# Editing a nanobody against a peptidase C51 domain

The starting design is a 115-residue nanobody (VHH) for which modelling finds no reliable position on its target, a bacterial peptidase C51 domain-containing protein. All structures and binding outcomes here are computational estimates, and none has been measured.

Target sequence: MEWCACFVSWCYNQAGKSEPRFAGCEWQGVPWFQSRGQWGARGYENIAPGDAIFFDWDLDGVADHVGLVLGRDGSRVYTVEGNSGDACKIKSYDLNYQCIKGYGLMNW

Starting design: QVQLQESGGGLVQPGGSLRLSCAASGSSSSYIYQGWYRQPPGKQREWVATILSSGRTAYADSVKGRFAISRDNAKNTVYLQMNDLKPEDTAVYYCNAFRGSRLSWGQGTQVTVSS

Each design is made from, and compared with, the best so far, called the incumbent. Residues are numbered sequentially along each chain rather than by an antibody scheme, and belong to the binder unless assigned to the target.

## 1. Leu52→Tyr

Leu52→Tyr in CDR2 is predicted to weaken binding. Neither version has a dependable pose, so contacts cannot explain the cost of the larger, more polar side chain. The starting design remains the incumbent.

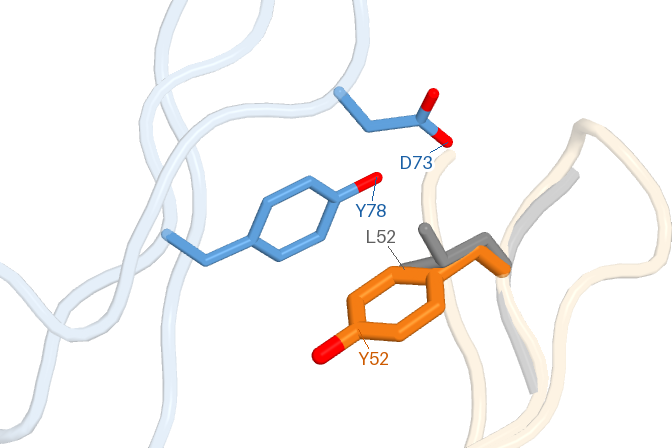
Leu52→Tyr near target Asp73 and Tyr78, with the old binder laid onto the new pose; close-ups show old side chains in gray, new ones in orange and target residues in blue. Here and below, any dashes link polar atoms that lie close in one sampled model; some don't hold up in repeat predictions, and the text doesn't count them.

## 2. Tyr33→Phe

Tyr33→Phe in CDR1 is predicted to improve binding and is carried forward. A well-defined pose now emerges, with Phe33 against target Pro49 and the strand residues Leu70 and Val80. The edit removes only a hydroxyl, which was probably costly to bury on this nonpolar patch.

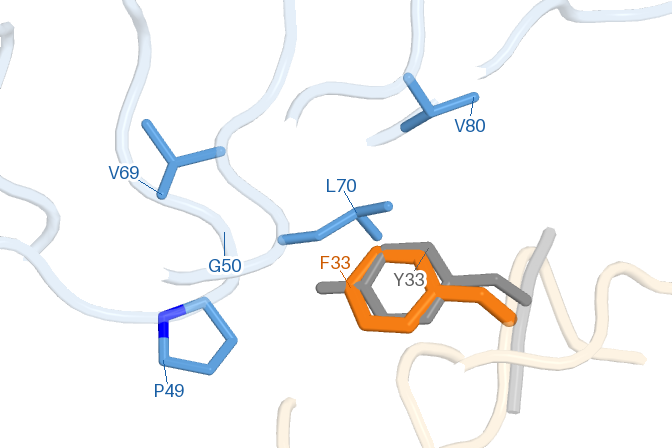
Tyr33→Phe with target Pro49, Gly50, Val69, Leu70 and Val80.

## 3. Ile32→Val, Ala58→Val, Arg99→Asn, Gly100→Gln

With Ile32→Val in CDR1, Ala58→Val in CDR2, and Arg99→Asn and Gly100→Gln in CDR3, predicted affinity is essentially unchanged, and the incumbent stays.

On the target helix, the shorter Val32 keeps Cys11 but loses Trp10. Val58 adds target Tyr78 to the existing Ile90 contact. Position 99 still only grazes the target, while Gln100 forms backbone hydrogen bonds with target Gln14 and Gly16. Framework Trp47, however, loses its backbone hydrogen bond to target Arg72. Gains and losses may cancel, but the individual effects cannot be separated.

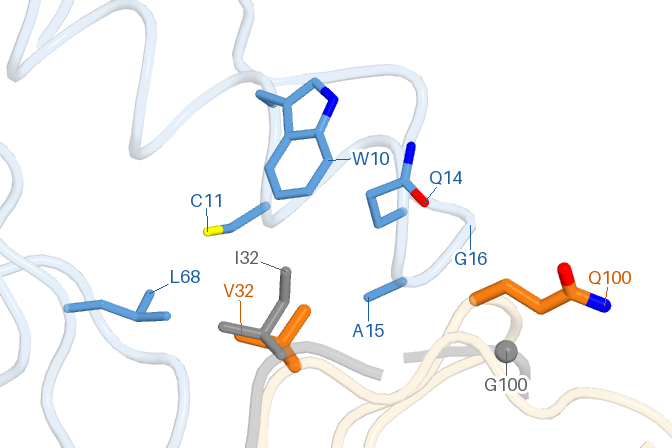
Gly100→Gln and Ile32→Val with target Trp10, Cys11, Gln14, Ala15, Gly16 and Leu68.

## 4. Thr57→Pro

Thr57→Pro in CDR2 scores about level with the incumbent and is not kept. Thr57 only brushes target Ile90, and proline makes no lasting contact, so there is apparently little to lose. A new hydrogen bond from framework Gln44 to target Arg72 brings no evident net benefit.

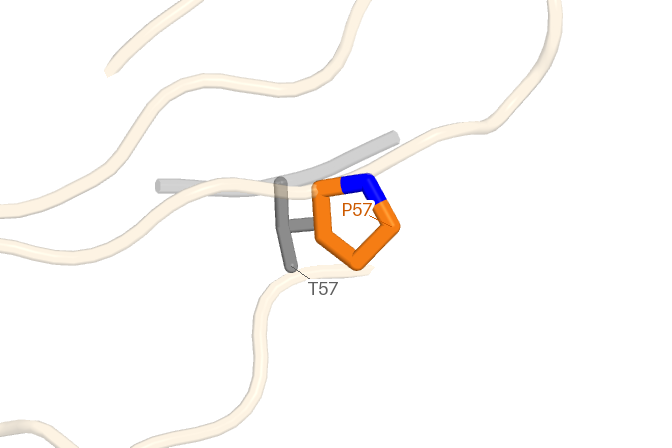
Thr57→Pro, with no target residue close enough to be drawn.

## 5. Phe33→Leu

Phe33→Leu makes predicted affinity fall sharply, so Phe33 stays. The ring had rested on target Pro49, Leu70 and Val80, whereas the leucine design has no reliable pose. Together with the tyrosine result, this suggests that the patch needs a broad, flat, nonpolar side chain and that hydrophobicity alone is insufficient.

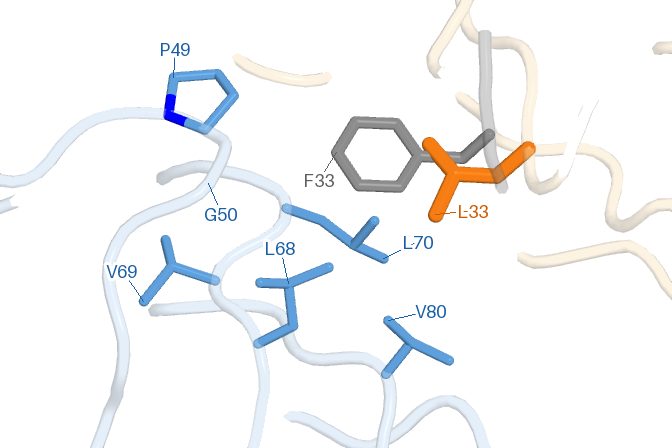
Phe33→Leu with target Pro49, Gly50, Leu68, Val69, Leu70 and Val80.

## 6. Ile32→Glu, Ala58→Met, Phe98→Thr, Arg102→Val

The design combining Ile32→Glu and Ala58→Met with the CDR3 edits Phe98→Thr and Arg102→Val is greatly inferior by the score and is dropped. Its pose is uncertain.

In the incumbent, Ile32 lies on target Trp10 and Cys11, and Ala58 on target Ile90. Phe98 spans target Cys11, Tyr12, Ala15, Gly50, Leu68 and Trp108, and Arg102 shares a backbone hydrogen bond with target Ala15. Burying a charge at 32, crowding 58 or stripping nonpolar surface from 98 could each hurt, but no single edit can be blamed.

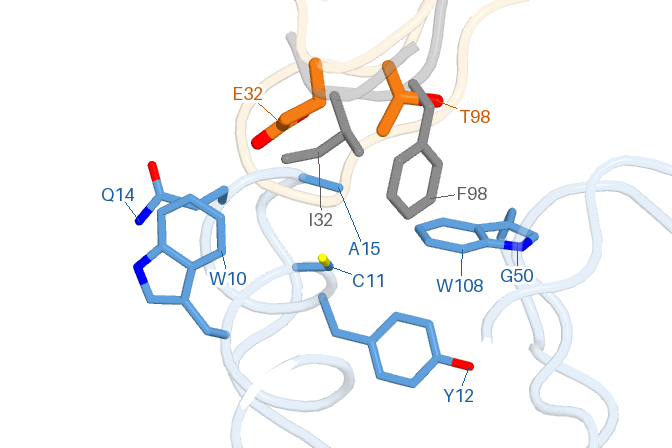
Phe98→Thr and Ile32→Glu, laid onto the earlier design's pose, with target Trp10, Cys11, Tyr12, Gln14, Ala15, Gly50 and Trp108.

## 7. Ser30→Gln

Ser30→Gln in CDR1 leaves predicted binding much as it was, and serine is retained. Neither residue contacts the target persistently in this design, which probably makes one polar side chain as acceptable as the other.

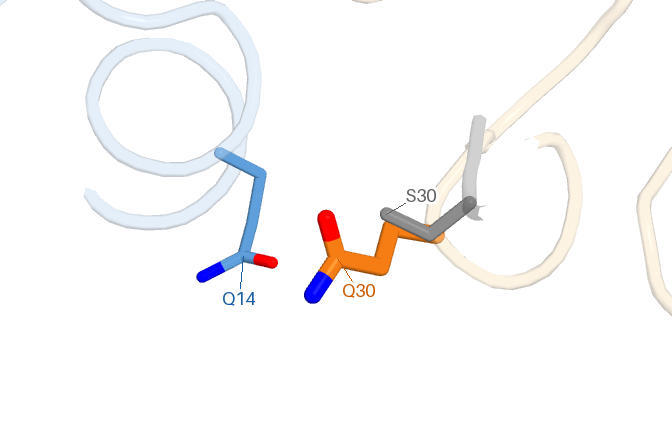
Ser30→Gln with target Gln14.

## 8. Ser54→Asp, Phe98→Leu, Arg99→Thr, Ser101→Gly

Ser54→Asp in CDR2, together with Phe98→Leu, Arg99→Thr and Ser101→Gly in CDR3, is predicted to strengthen binding greatly. All four edits enter the incumbent.

Leu98 gives up most of the phenylalanine's contacts and settles against target Pro49 and Trp108. Gly101 makes a backbone hydrogen bond with target Ala15, which serine had only skimmed. Thr99 stays peripheral, and position 54 remains off the interface. In CDR1, Ser30 gains a hydrogen bond to the backbone of target Gln14, and Ile32 trades target Trp10 for Ala15. Framework Glu46 also loses its close approach to the like-charged target Asp73.

Smaller CDR3 side chains may let the binder seat better against the end of the target helix, although the gain can be credited only to the set.

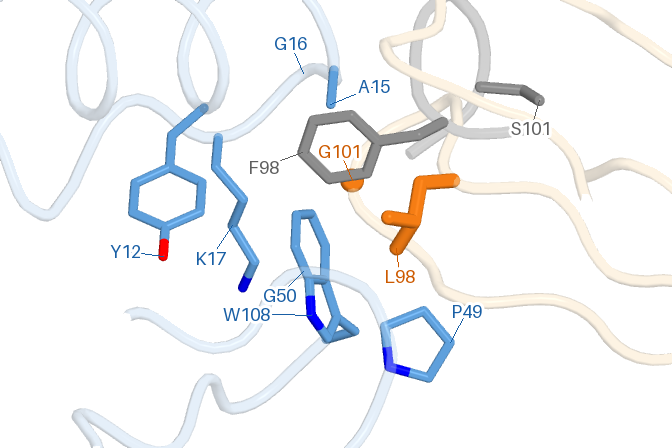
Phe98→Leu and Ser101→Gly with target Tyr12, Ala15, Gly16, Lys17, Pro49, Gly50 and Trp108.

## 9. Ser30→Thr, Leu52→Phe

Pairing Ser30→Thr with Leu52→Phe is predicted to impair binding, and neither is kept. Thr30 loses serine's hydrogen bond to the backbone of target Gln14. Phe52 reaches target Leu70 and Val80 as well as leucine's partner, Ile90, and framework Asp61 gains a hydrogen bond to target Tyr78, but Glu46 again approaches target Asp73. The lost bond and the repulsion may outweigh the added contacts; which edit is responsible is unresolved.

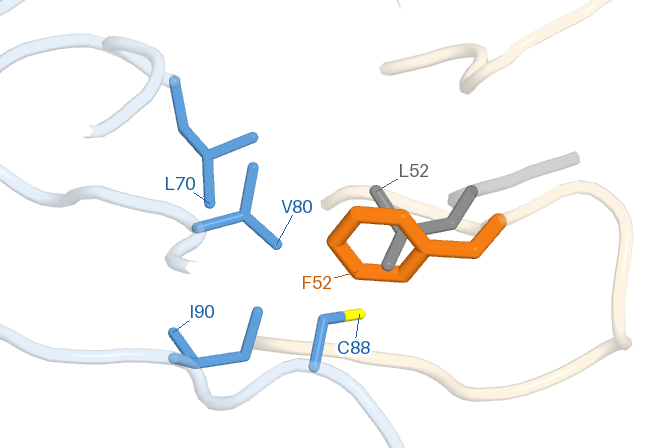
Leu52→Phe with target Leu70, Val80, Cys88 and Ile90.

## 10. Leu52→Ile

Under Leu52→Ile, predicted affinity falls steeply, and leucine stays. Ile52 loses the packing on target Ile90 and merely grazes target Cys88, while Glu46 moves near target Asp73. Isoleucine has the same volume but branches closer to the backbone. Since the tyrosine and phenylalanine designs also fare worse, this site seems to favor leucine's particular shape.

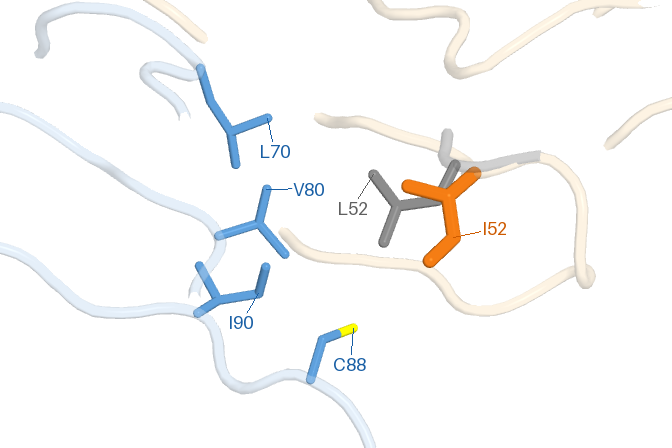
Leu52→Ile with target Leu70, Val80, Cys88 and Ile90.

## 11. Ile32→Val

Ile32→Val, now on its own, is inferior by the score and is set aside. Both side chains touch target Cys11 and Ala15, and Phe33 and Leu98 even gain contacts, with target Leu68 and Ala15 respectively. These contacts do not explain the decline. Valine may fill the space less fully, a cost that the accompanying edits could have masked in design 3.

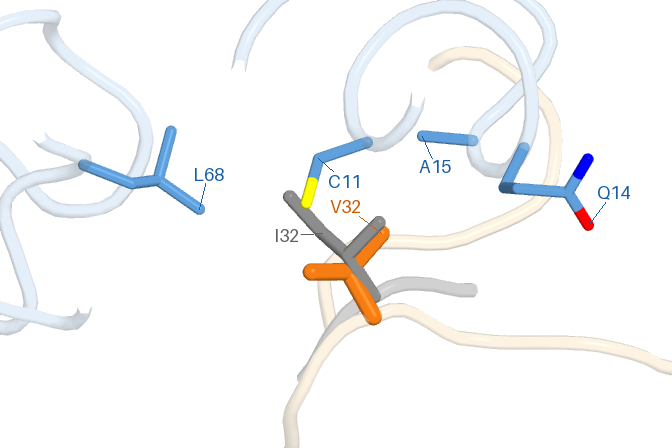
Ile32→Val with target Cys11, Gln14, Ala15 and Leu68.

## 12. Thr57→Tyr

Thr57→Tyr is predicted to weaken binding, leaving the incumbent in place. Like threonine, the ring hardly meets target Ile90. Elsewhere, Ser30 loses its hydrogen bond to target Gln14, and Glu46 draws close to target Asp73. Given that proline was tolerated here, the penalty may be indirect, with the bulkier residue shifting the pose.

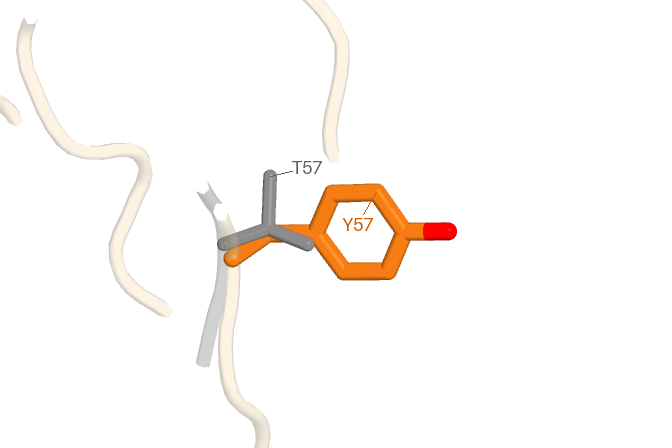
Thr57→Tyr, with no target residue near enough to be drawn.

## 13. Ala58→Leu

Ala58→Leu is predicted to impair binding severely and is rejected. Alanine's methyl group sits against target Ile90, but with leucine no dependable pose remains. Space appears limited: valine was accommodated in design 3, whereas design 6, with the longer methionine among its edits, also lost its pose.

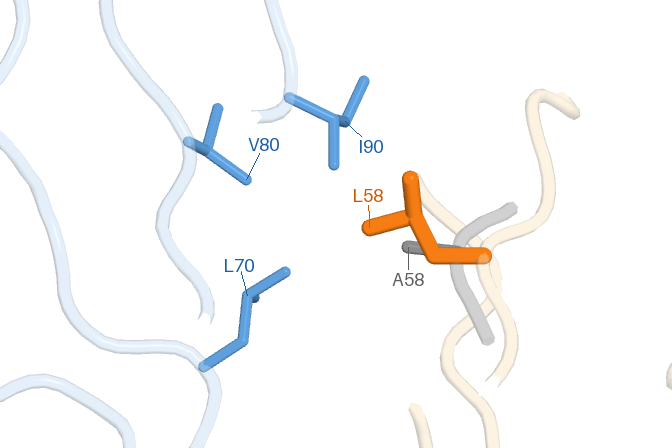
Ala58→Leu with target Leu70, Val80 and Ile90.

## 14. Ile32→Leu

With Ile32→Leu, predicted affinity rises, and this design becomes the incumbent. Leu32 keeps the same target partners, Cys11 and Ala15. Neighboring Phe33 gains target Leu68 and Val80, and the Asp61 backbone hydrogen-bonds to target Tyr78, although Trp105 leaves target Pro49. Leucine may fit the helix better than isoleucine or valine, which both branch near the backbone, and so help seat the adjacent ring.

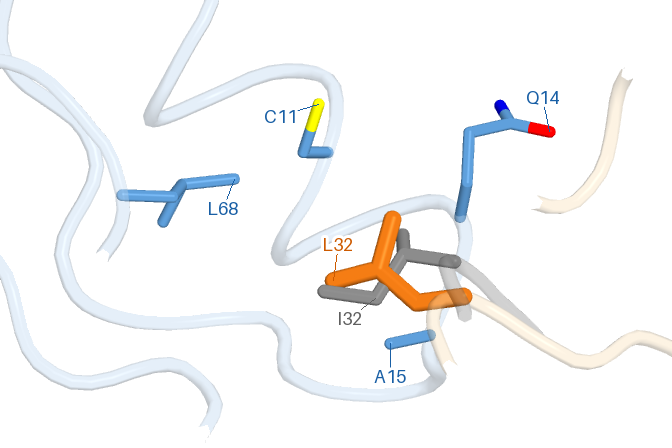
Ile32→Leu with target Cys11, Gln14, Ala15 and Leu68.

## 15. Gly101→Arg

The Gly101→Arg design is far inferior by the score, so glycine is retained. Arginine loses the backbone hydrogen bond with target Ala15 and only brushes that residue and target Trp108. Hydrogen bonds from Ser30 to target Gln14 and from Gln44 to target Glu45 also disappear. Serine likewise lacked the Ala15 bond, suggesting that the close approach depends on glycine's small size or backbone freedom.

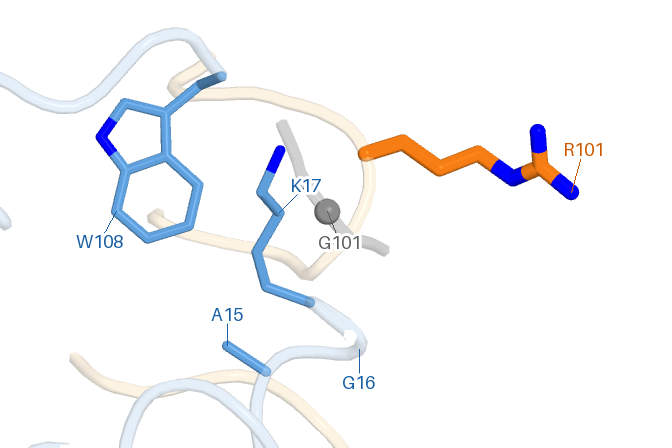
Gly101→Arg with target Ala15, Gly16, Lys17 and Trp108.

## 16. Ser53→Tyr, Arg56→Gln

Ser53→Tyr and Arg56→Gln, both in CDR2, are together predicted to strengthen binding and are carried forward. Where serine had no stable contact, Tyr53 packs against target Trp10 and Cys88. Gln56 gives up arginine's packing on Cys88 but preserves the hydrogen bond to its backbone, and Leu52 gains contact with target Val80 and Ile90. The added aromatic surface is a plausible source of the gain, but neither edit is tested alone.

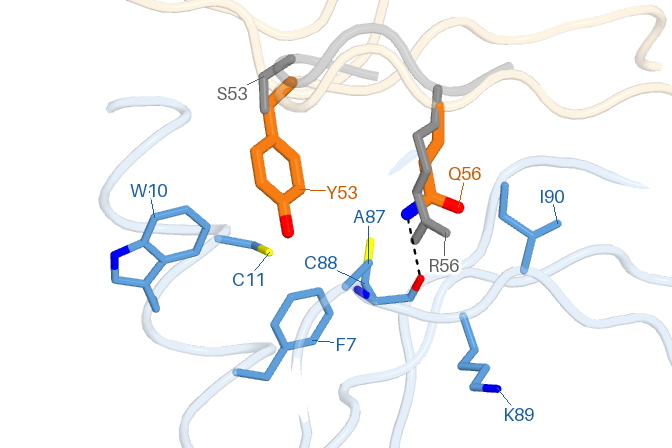
Arg56→Gln and Ser53→Tyr with target Phe7, Trp10, Cys11, Ala87, Cys88, Lys89 and Ile90.

## The best design and what the target favors

Design 16 is the best overall, with a confidently modelled interface and far stronger predicted binding than the start. It carries Ile32→Leu, Tyr33→Phe, Ser53→Tyr, Ser54→Asp, Arg56→Gln, Phe98→Leu, Arg99→Thr and Ser101→Gly.

Final design: QVQLQESGGGLVQPGGSLRLSCAASGSSSSYLFQGWYRQPPGKQREWVATILYDGQTAYADSVKGRFAISRDNAKNTVYLQMNDLKPEDTAVYYCNALTGGRLSWGQGTQVTVSS

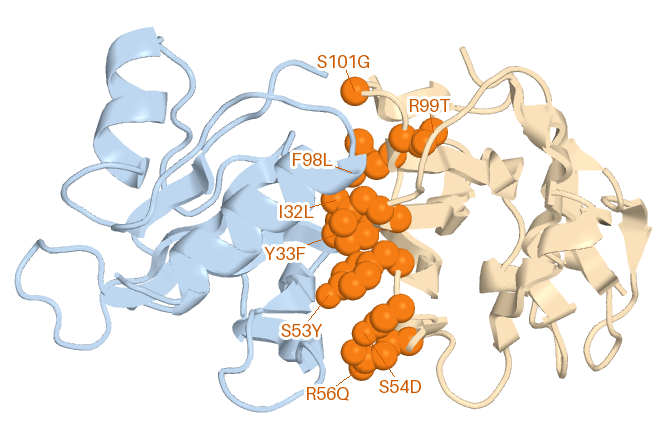
The final complex, with the target in pale blue, the binder in pale orange and side chains that differ from the start as orange spheres.

The predictions favor closely fitted nonpolar side chains on the target's strands: Phe33 on target Leu68, Leu70 and Val80, Leu52 on target Val80 and Ile90, and a small residue at 58 against Ile90. On the target helix they favor Leu32 against Cys11 and Ala15, with Ser30, Gly100 and Gly101 hydrogen-bonding to the target backbone at Gln14 and Ala15.

Other favored features are supported only in combination. Leu98 joins Leu103 on target Pro49 and Trp108, Tyr53 covers target Trp10 and Cys88, and Gln56 bonds to the Cys88 backbone. The unedited framework extends the interface through Tyr37 and Trp47 around target Leu70, a hydrogen bond from Gln44 to target Glu45, and a salt bridge from Asp61 to target Arg76.

The predictions disfavor tyrosine or leucine at 33, valine at 32, isoleucine or aromatic rings at 52, tyrosine at 57, long side chains at 58 and arginine at 101. Several inferior designs also bring the carboxylates of Glu46 and target Asp73 close together. Overall, the modelled interface rewards side-chain shape and close backbone approach more than added bulk.